# Editing an antibody against a START-like domain protein

The target is a START-like domain-containing protein from Bacteroidota.

Target sequence (residues cited without a prefix): MSAYKKFTLEYGFKTTPRLLYTAISTPEGLSRWFADMVMTEEDDIFTFKWEDSEQKARLTRFKENEFVQFTWLDDERGERFIEMHIQNEPVSSEVALIITDHSEDIDLDFSQRIWDAQVKKLQRLFNA

Starting antibody Fv (heavy chain H: and light chain L:, each numbered sequentially): VH: QVQLVQSGAEVKKPGASVKVSCKAFGYTSTYHAMHWVRQAPGQGLEWVGWIFMADDYARYAQKFQGRVTMTRDTSISTAYMELSRLRSDDTAVYYCARYKNGQTKSILAYWGQGTMVTVSS VL: DIQMTQSPSSVSASVGDRVTIACQASQSISDRLNWYQQRPGKAPQLLIYKASTLQSGVPSRFSGSGSGTDFTLTINSLQPEDFATYYCQQAKEYPLTFGGGTKLEIK

Every structure and change in binding described here is a computed prediction, not a measurement.

## 1. H:Tyr99Arg

What happens when an aromatic ring in CDR-H3 gives way to a flexible, positive side chain? H:Tyr99Arg is predicted to be helpful. The tyrosine only grazes the target's Ile114, whereas arginine rests against Phe110 on the same helix. Elsewhere, H:Thr104 loses its hydrogen bond to Glu104. The gain may reflect relief from a poorly fitting ring as much as the new contact. This variant becomes the baseline, the design on which further edits are made.

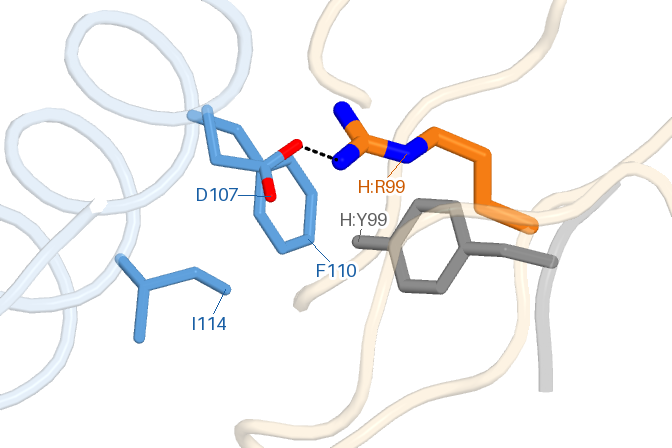
H:Tyr99Arg, with the old side chain in gray, the new one in orange, and target residues Asp107, Phe110 and Ile114 in blue. Each close-up shows one of several predicted models, with close polar atoms joined by dashes; the text goes by what most predictions agree on, which may be fewer bonds.

## 2. L:Arg32Tyr

Does CDR-L1 need a positive charge opposite Glu104? L:Arg32Tyr is predicted to be harmless, with no gain either. Arginine forms a salt bridge with this loop glutamate, while tyrosine stays against it and offers a hydrogen bond. A neutral polar partner apparently serves about as well, and the baseline keeps its arginine.

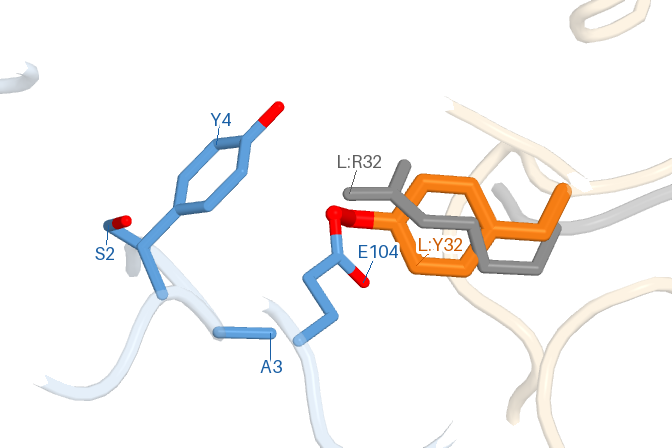
L:Arg32Tyr beside the target's Ala3, Tyr4 and Glu104.

## 3. H:Arg99Asn

How does a short, uncharged amide fare at H:99? The predicted effect of H:Arg99Asn is neutral. Asparagine only brushes Phe110, where arginine makes firmer contact. Meanwhile, L:Arg32 gains a hydrogen bond to Tyr4 and H:Tyr27 leaves Glu51. Neither arginine's length nor its charge seems essential, and the baseline stands.

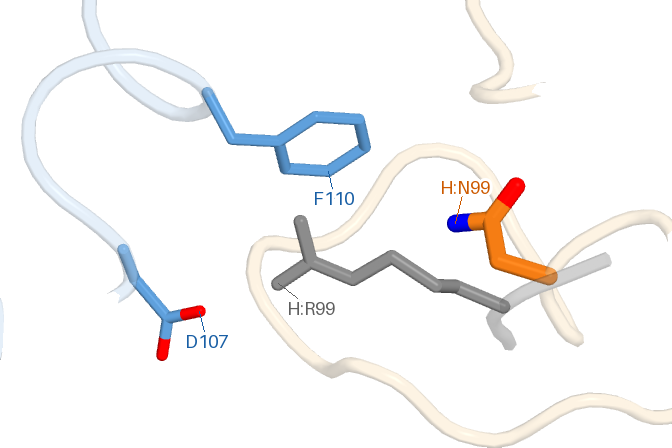
H:Arg99Asn near the target's Asp107 and Phe110.

## 4. H:His32Tyr + H:Tyr57Phe

What if a CDR-H1 ring grows while a CDR-H2 ring loses its hydroxyl? Together, H:His32Tyr + H:Tyr57Phe are predicted to be harmless but no better, so neither is kept. Both residues at H:32 scarcely reach the target. Phenylalanine at H:57 gives up the hydrogen bond to Asp109 but still lies against Asp109 and Arg113. That suggests the hydroxyl is dispensable, though a new hydrogen bond from H:Gln103 to Arg80 could mask a cost.

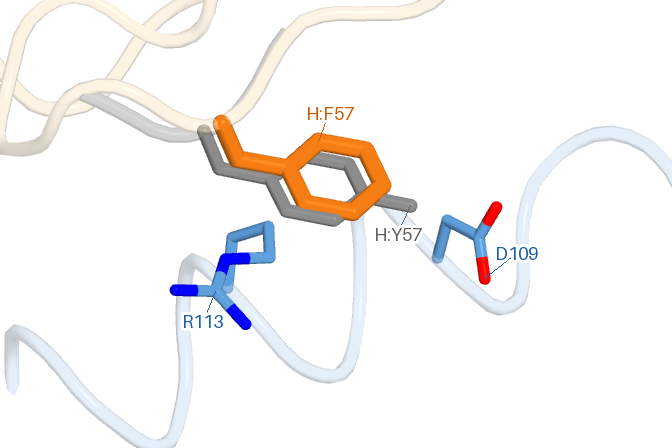
H:Tyr57Phe with the target's Asp109 and Arg113.

## 5. H:Thr104Ile

Does a more hydrophobic residue at H:104 change anything? H:Thr104Ile makes no appreciable predicted difference. Threonine has only a glancing contact with Gln55, and isoleucine has equally faint ones with Asp107 and Phe110. Neither branched side chain appears to engage the target from this point in CDR-H3, and threonine stays.

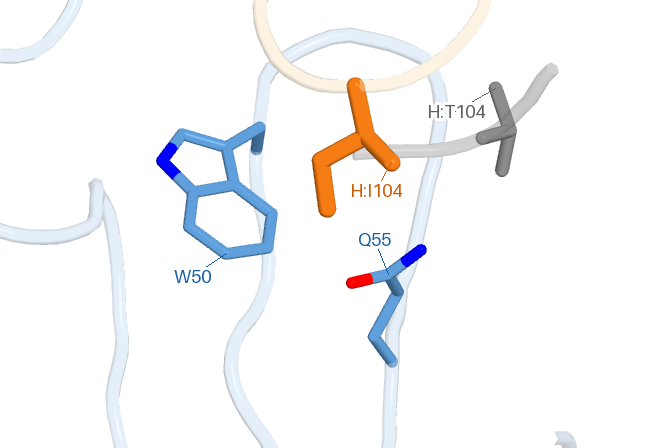
H:Thr104Ile near the target's Trp50 and Gln55, with the old binder laid onto the new pose.

## 6. H:Gly102Met

What follows when a glycine in the middle of CDR-H3 acquires a long side chain? H:Gly102Met is predicted to be very helpful. Glycine merely skims Phe110, but methionine settles against the target's Trp50, on a strand, and Ile114, on the helix. Its neighbors also make new contacts: H:Asn101 with Ser53, H:Gln103 with Gln55, and H:Lys105 with Asp107.

The likely explanation is that a flexible, nonpolar side chain buries hydrophobic surface that glycine cannot cover. The edit joins the baseline.

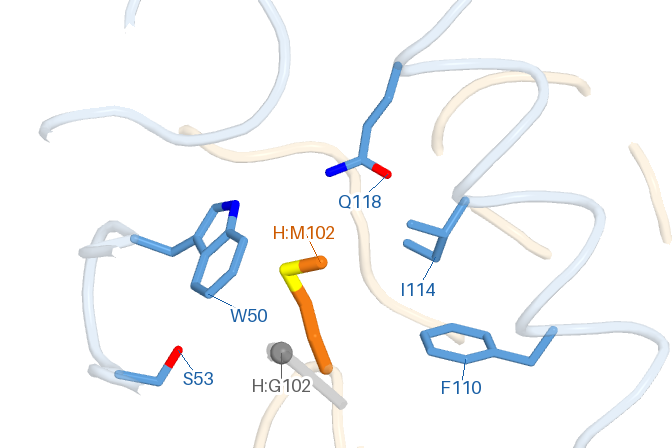
H:Gly102Met among the target's Trp50, Ser53, Phe110, Ile114 and Gln118.

## 7. H:Tyr57Arg + H:Arg99Leu

Suppose CDR-H2 gains an arginine while CDR-H3 loses one: what then? H:Tyr57Arg + H:Arg99Leu is predicted to be very harmful and is dropped. At H:57, the hydrogen bond to Asp109 disappears and a positive charge lands beside the target's Arg113. H:Arg59 also loses its salt bridge to Asp109. Leucine at H:99 still meets Phe110 but cannot form the salt bridge that arginine makes with Asp107 in this baseline. Repulsion near Arg113 is a plausible cause, although the pairing prevents blaming either edit alone.

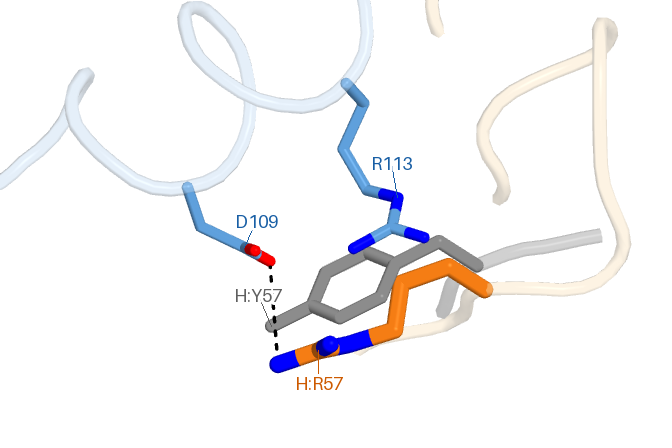
H:Tyr57Arg facing the target's Asp109 and Arg113.

## 8. H:His32Phe

How much does it matter if the polar ring at H:32 becomes nonpolar? The prediction for H:His32Phe is strongly harmful, so histidine remains. Histidine lightly touches Asp52 and Phe110, and phenylalanine retains only the faint contact with Phe110. Nearby, H:Tyr27 and H:Tyr31 even gain contacts, with Glu51 and Lys121 respectively. These changes do not explain the loss, especially as tyrosine is tolerated here in variant 4, on an earlier baseline.

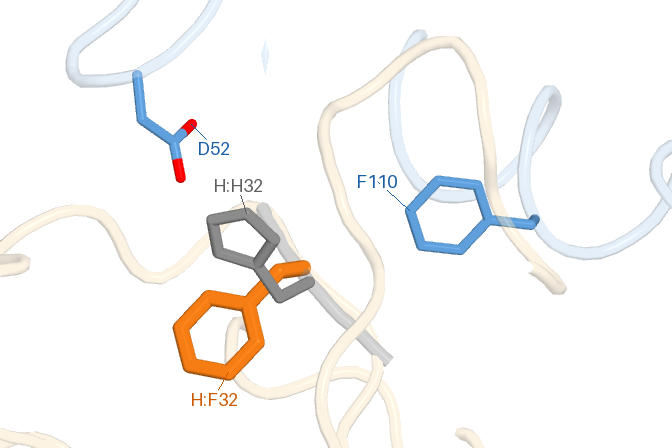
H:His32Phe near the target's Asp52 and Phe110.

## 9. H:Arg99Pro

What does proline, with its constrained backbone, do at H:99? H:Arg99Pro is predicted to be harmless, finishing about level with the baseline without replacing it. Arginine's salt bridge to Asp107 and its contact with Phe110 both vanish, and proline makes no lasting contact of its own. H:Gln103 does gain a hydrogen bond to Ser53. Direct contact from H:99 therefore seems to contribute little, or to be easily offset.

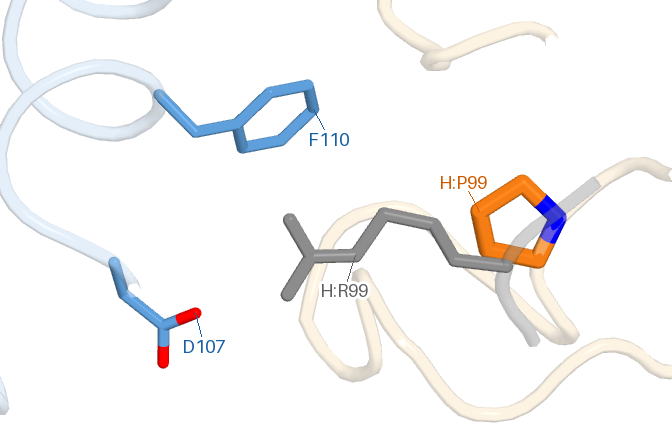
H:Arg99Pro with the target's Asp107 and Phe110.

## 10. H:Gln103Arg

How do the target's strands receive an arginine from CDR-H3? H:Gln103Arg is predicted to be harmful. Arginine preserves glutamine's contact with Gln55 and reaches the target's Trp50, but it also comes close to the like-charged Arg80. In CDR-H1, H:Thr28 and H:Ser29 lose hydrogen bonds to Glu51, and H:Tyr31 leaves Ile114. Repulsion and a loosened CDR-H1 may outweigh the added packing. Glutamine is retained.

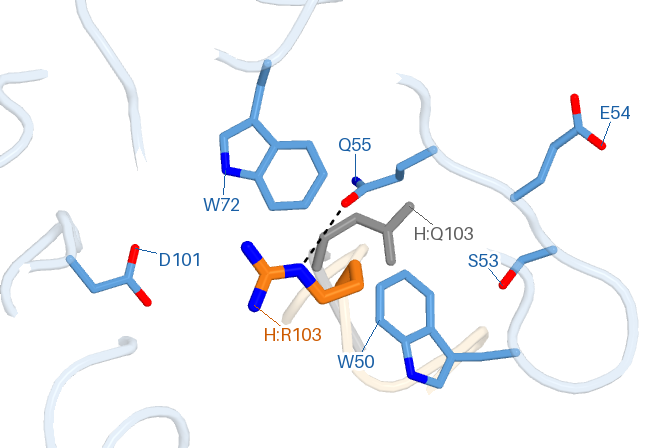
H:Gln103Arg beside the target's Trp50, Ser53 and Gln55.

## 11. H:Ser29Val

What comes of trading a small polar residue in CDR-H1 for a branched, nonpolar one? H:Ser29Val comes out as harmful in the prediction and is not kept. Serine takes part in a backbone hydrogen bond with Glu51, whereas valine has no stable contact. H:Tyr31 also shifts from Ile114, Ala117 and Gln118 toward the target's Asp36 and Trp50. Valine may favor a different loop shape, which is how a side-chain edit can undo a backbone bond.

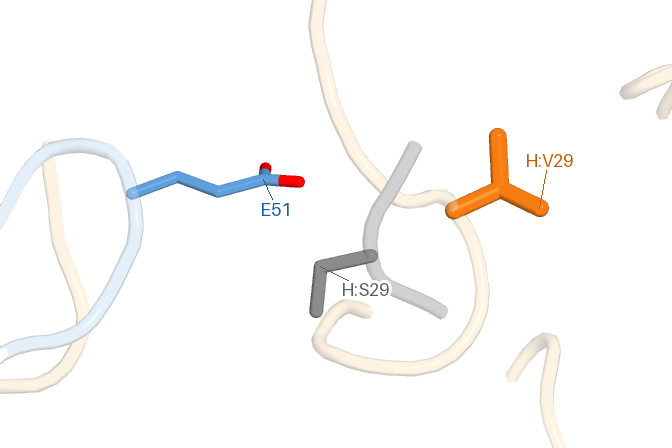
H:Ser29Val next to the target's Glu51.

## 12. H:Thr104Lys

What about a long, positive side chain at H:104? H:Thr104Lys is predicted to be helpful and enters the baseline. Threonine has no persistent contact here, while lysine lies along Asp107 and Phe110 and hydrogen-bonds to Ser111. Surrounding contacts rearrange: H:Lys100 meets Asp52, for example, while H:Lys105 loses its packing against Asp107. Given isoleucine's neutral showing earlier, reach and a charged tip probably suit this acidic area better than hydrophobicity alone.

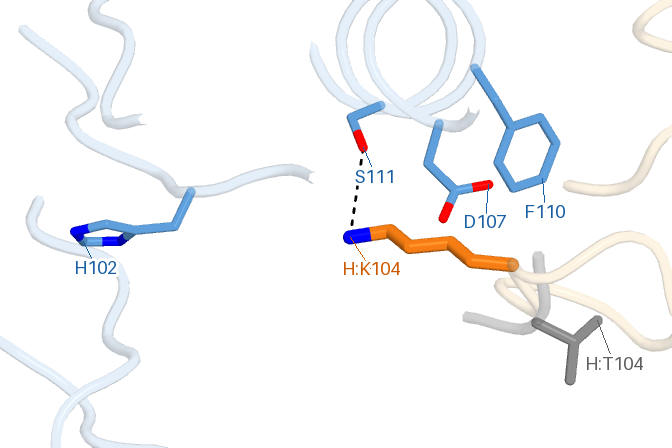
H:Thr104Lys among the target's His102, Asp107, Phe110 and Ser111.

## 13. H:Arg99Asn + H:Lys105Ser

What if two positive residues in CDR-H3 become short and neutral? H:Arg99Asn + H:Lys105Ser is predicted to be a helpful pair, and both edits are carried forward. Asparagine maintains the contact with Phe110. Serine keeps the backbone hydrogen bond to Asp107, adds side-chain hydrogen bonding to it, and nestles against Phe110. In addition, H:Gln103 bonds to Gln55 and H:Lys104 to Tyr4.

A compact, hydroxyl-bearing residue may fit closely against the helix. Asparagine's neutral result in variant 3 points toward serine as the contributor, but that baseline differs, so the credit stays with the pair.

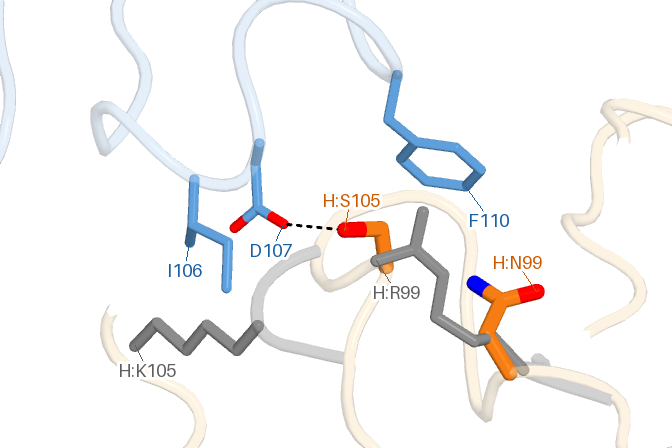
H:Arg99Asn + H:Lys105Ser near the target's Ile106, Asp107 and Phe110, with the old binder laid onto the new pose.

## 14. L:Tyr94Leu

Does it matter whether CDR-L3 presents an aromatic or an aliphatic group? L:Tyr94Leu is predicted to be neutral, leaving the baseline unchanged. Leucine leans on Ile106 as tyrosine does, which suggests a simple hydrophobic contact that needs neither ring nor hydroxyl.

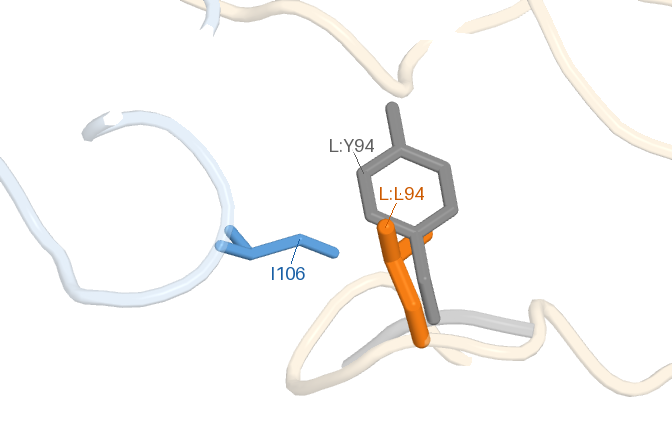
L:Tyr94Leu against the target's Ile106.

## 15. H:Ser106Phe

What does a large ring do toward the end of CDR-H3? Predicted binding stays about the same with H:Ser106Phe, and the edit is not adopted. Serine hardly reaches Ile106 and Asp107, while phenylalanine presses against both. However, H:Asn99 leaves Phe110, and H:Lys104 loses its hydrogen bond to Tyr4 and its salt bridge to Glu104. The gains and losses may cancel.

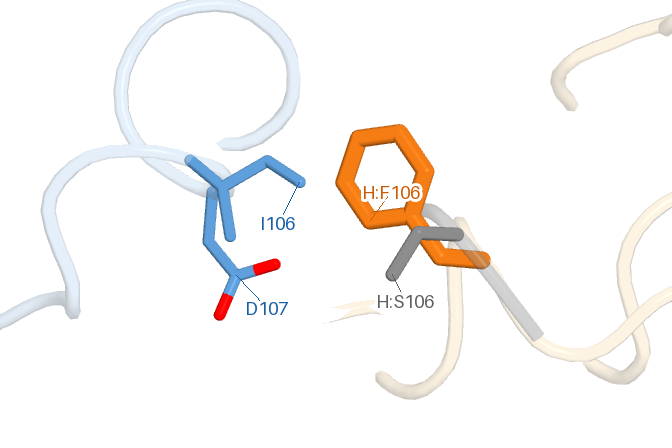
H:Ser106Phe beside the target's Ile106 and Asp107.

## 16. L:Tyr94Met

How does a flexible, unbranched side chain compare at L:94? L:Tyr94Met is predicted to be harmless but brings no advantage, so tyrosine stays. Methionine takes over the contact with Ile106, consistent with a site that accepts several hydrophobic shapes.

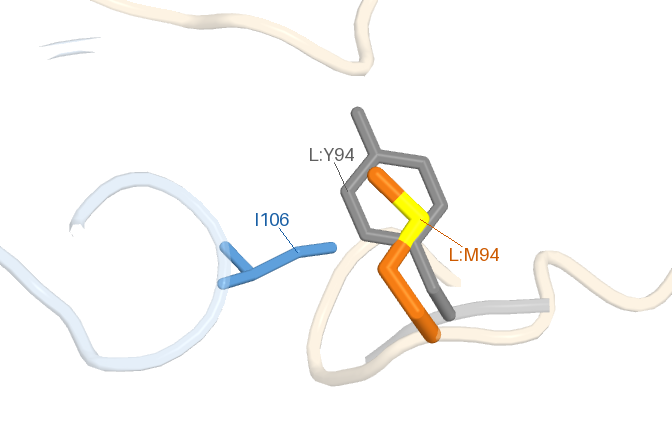
L:Tyr94Met against the target's Ile106.

## What the predictions favor

The best design carries H:Tyr99Asn + H:Gly102Met + H:Thr104Lys + H:Lys105Ser. It is predicted to bind far better than the start, and its interface is modelled with confidence.

Its sequence: VH: QVQLVQSGAEVKKPGASVKVSCKAFGYTSTYHAMHWVRQAPGQGLEWVGWIFMADDYARYAQKFQGRVTMTRDTSISTAYMELSRLRSDDTAVYYCARNKNMQKSSILAYWGQGTMVTVSS VL: DIQMTQSPSSVSASVGDRVTIACQASQSISDRLNWYQQRPGKAPQLLIYKASTLQSGVPSRFSGSGSGTDFTLTINSLQPEDFATYYCQQAKEYPLTFGGGTKLEIK

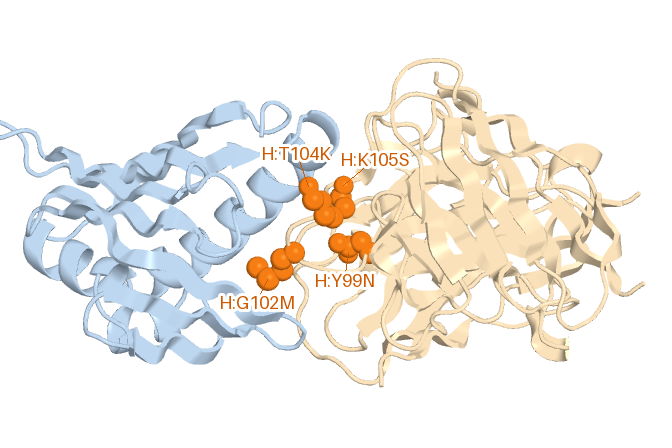
The whole final complex, with the target in pale blue, the binder in pale orange, and side chains that differ from the start as orange spheres.

The predictions favor a hydrophobic center. H:Met102, the clearest gain, spans the target's Trp50 and Ile114, while H:Ala33, H:Trp50 and H:Phe52 gather around Phe110. Along the helix, H:Tyr31 covers Ala117 and Gln118, and tyrosine, leucine or methionine at L:94 covers Ile106.

Around that center, they favor matched polar partners. H:Asp55 pairs with Arg113, H:Arg59 with Asp109 and H:Arg98 with Asp52, and an aromatic ring suits H:57. A long, positive residue at H:104 joins L:Arg32 at Glu104. Serine at H:105 bonds to Asp107 and is favored alongside asparagine at the fairly tolerant H:99. H:Gln103 holds Gln55, while H:Thr28 and H:Ser29 hold Glu51.

The predictions argue against new positive charge near Arg80 and probably near Arg113, against valine at H:29, and against phenylalanine at H:32, even though that position has little contact with the target.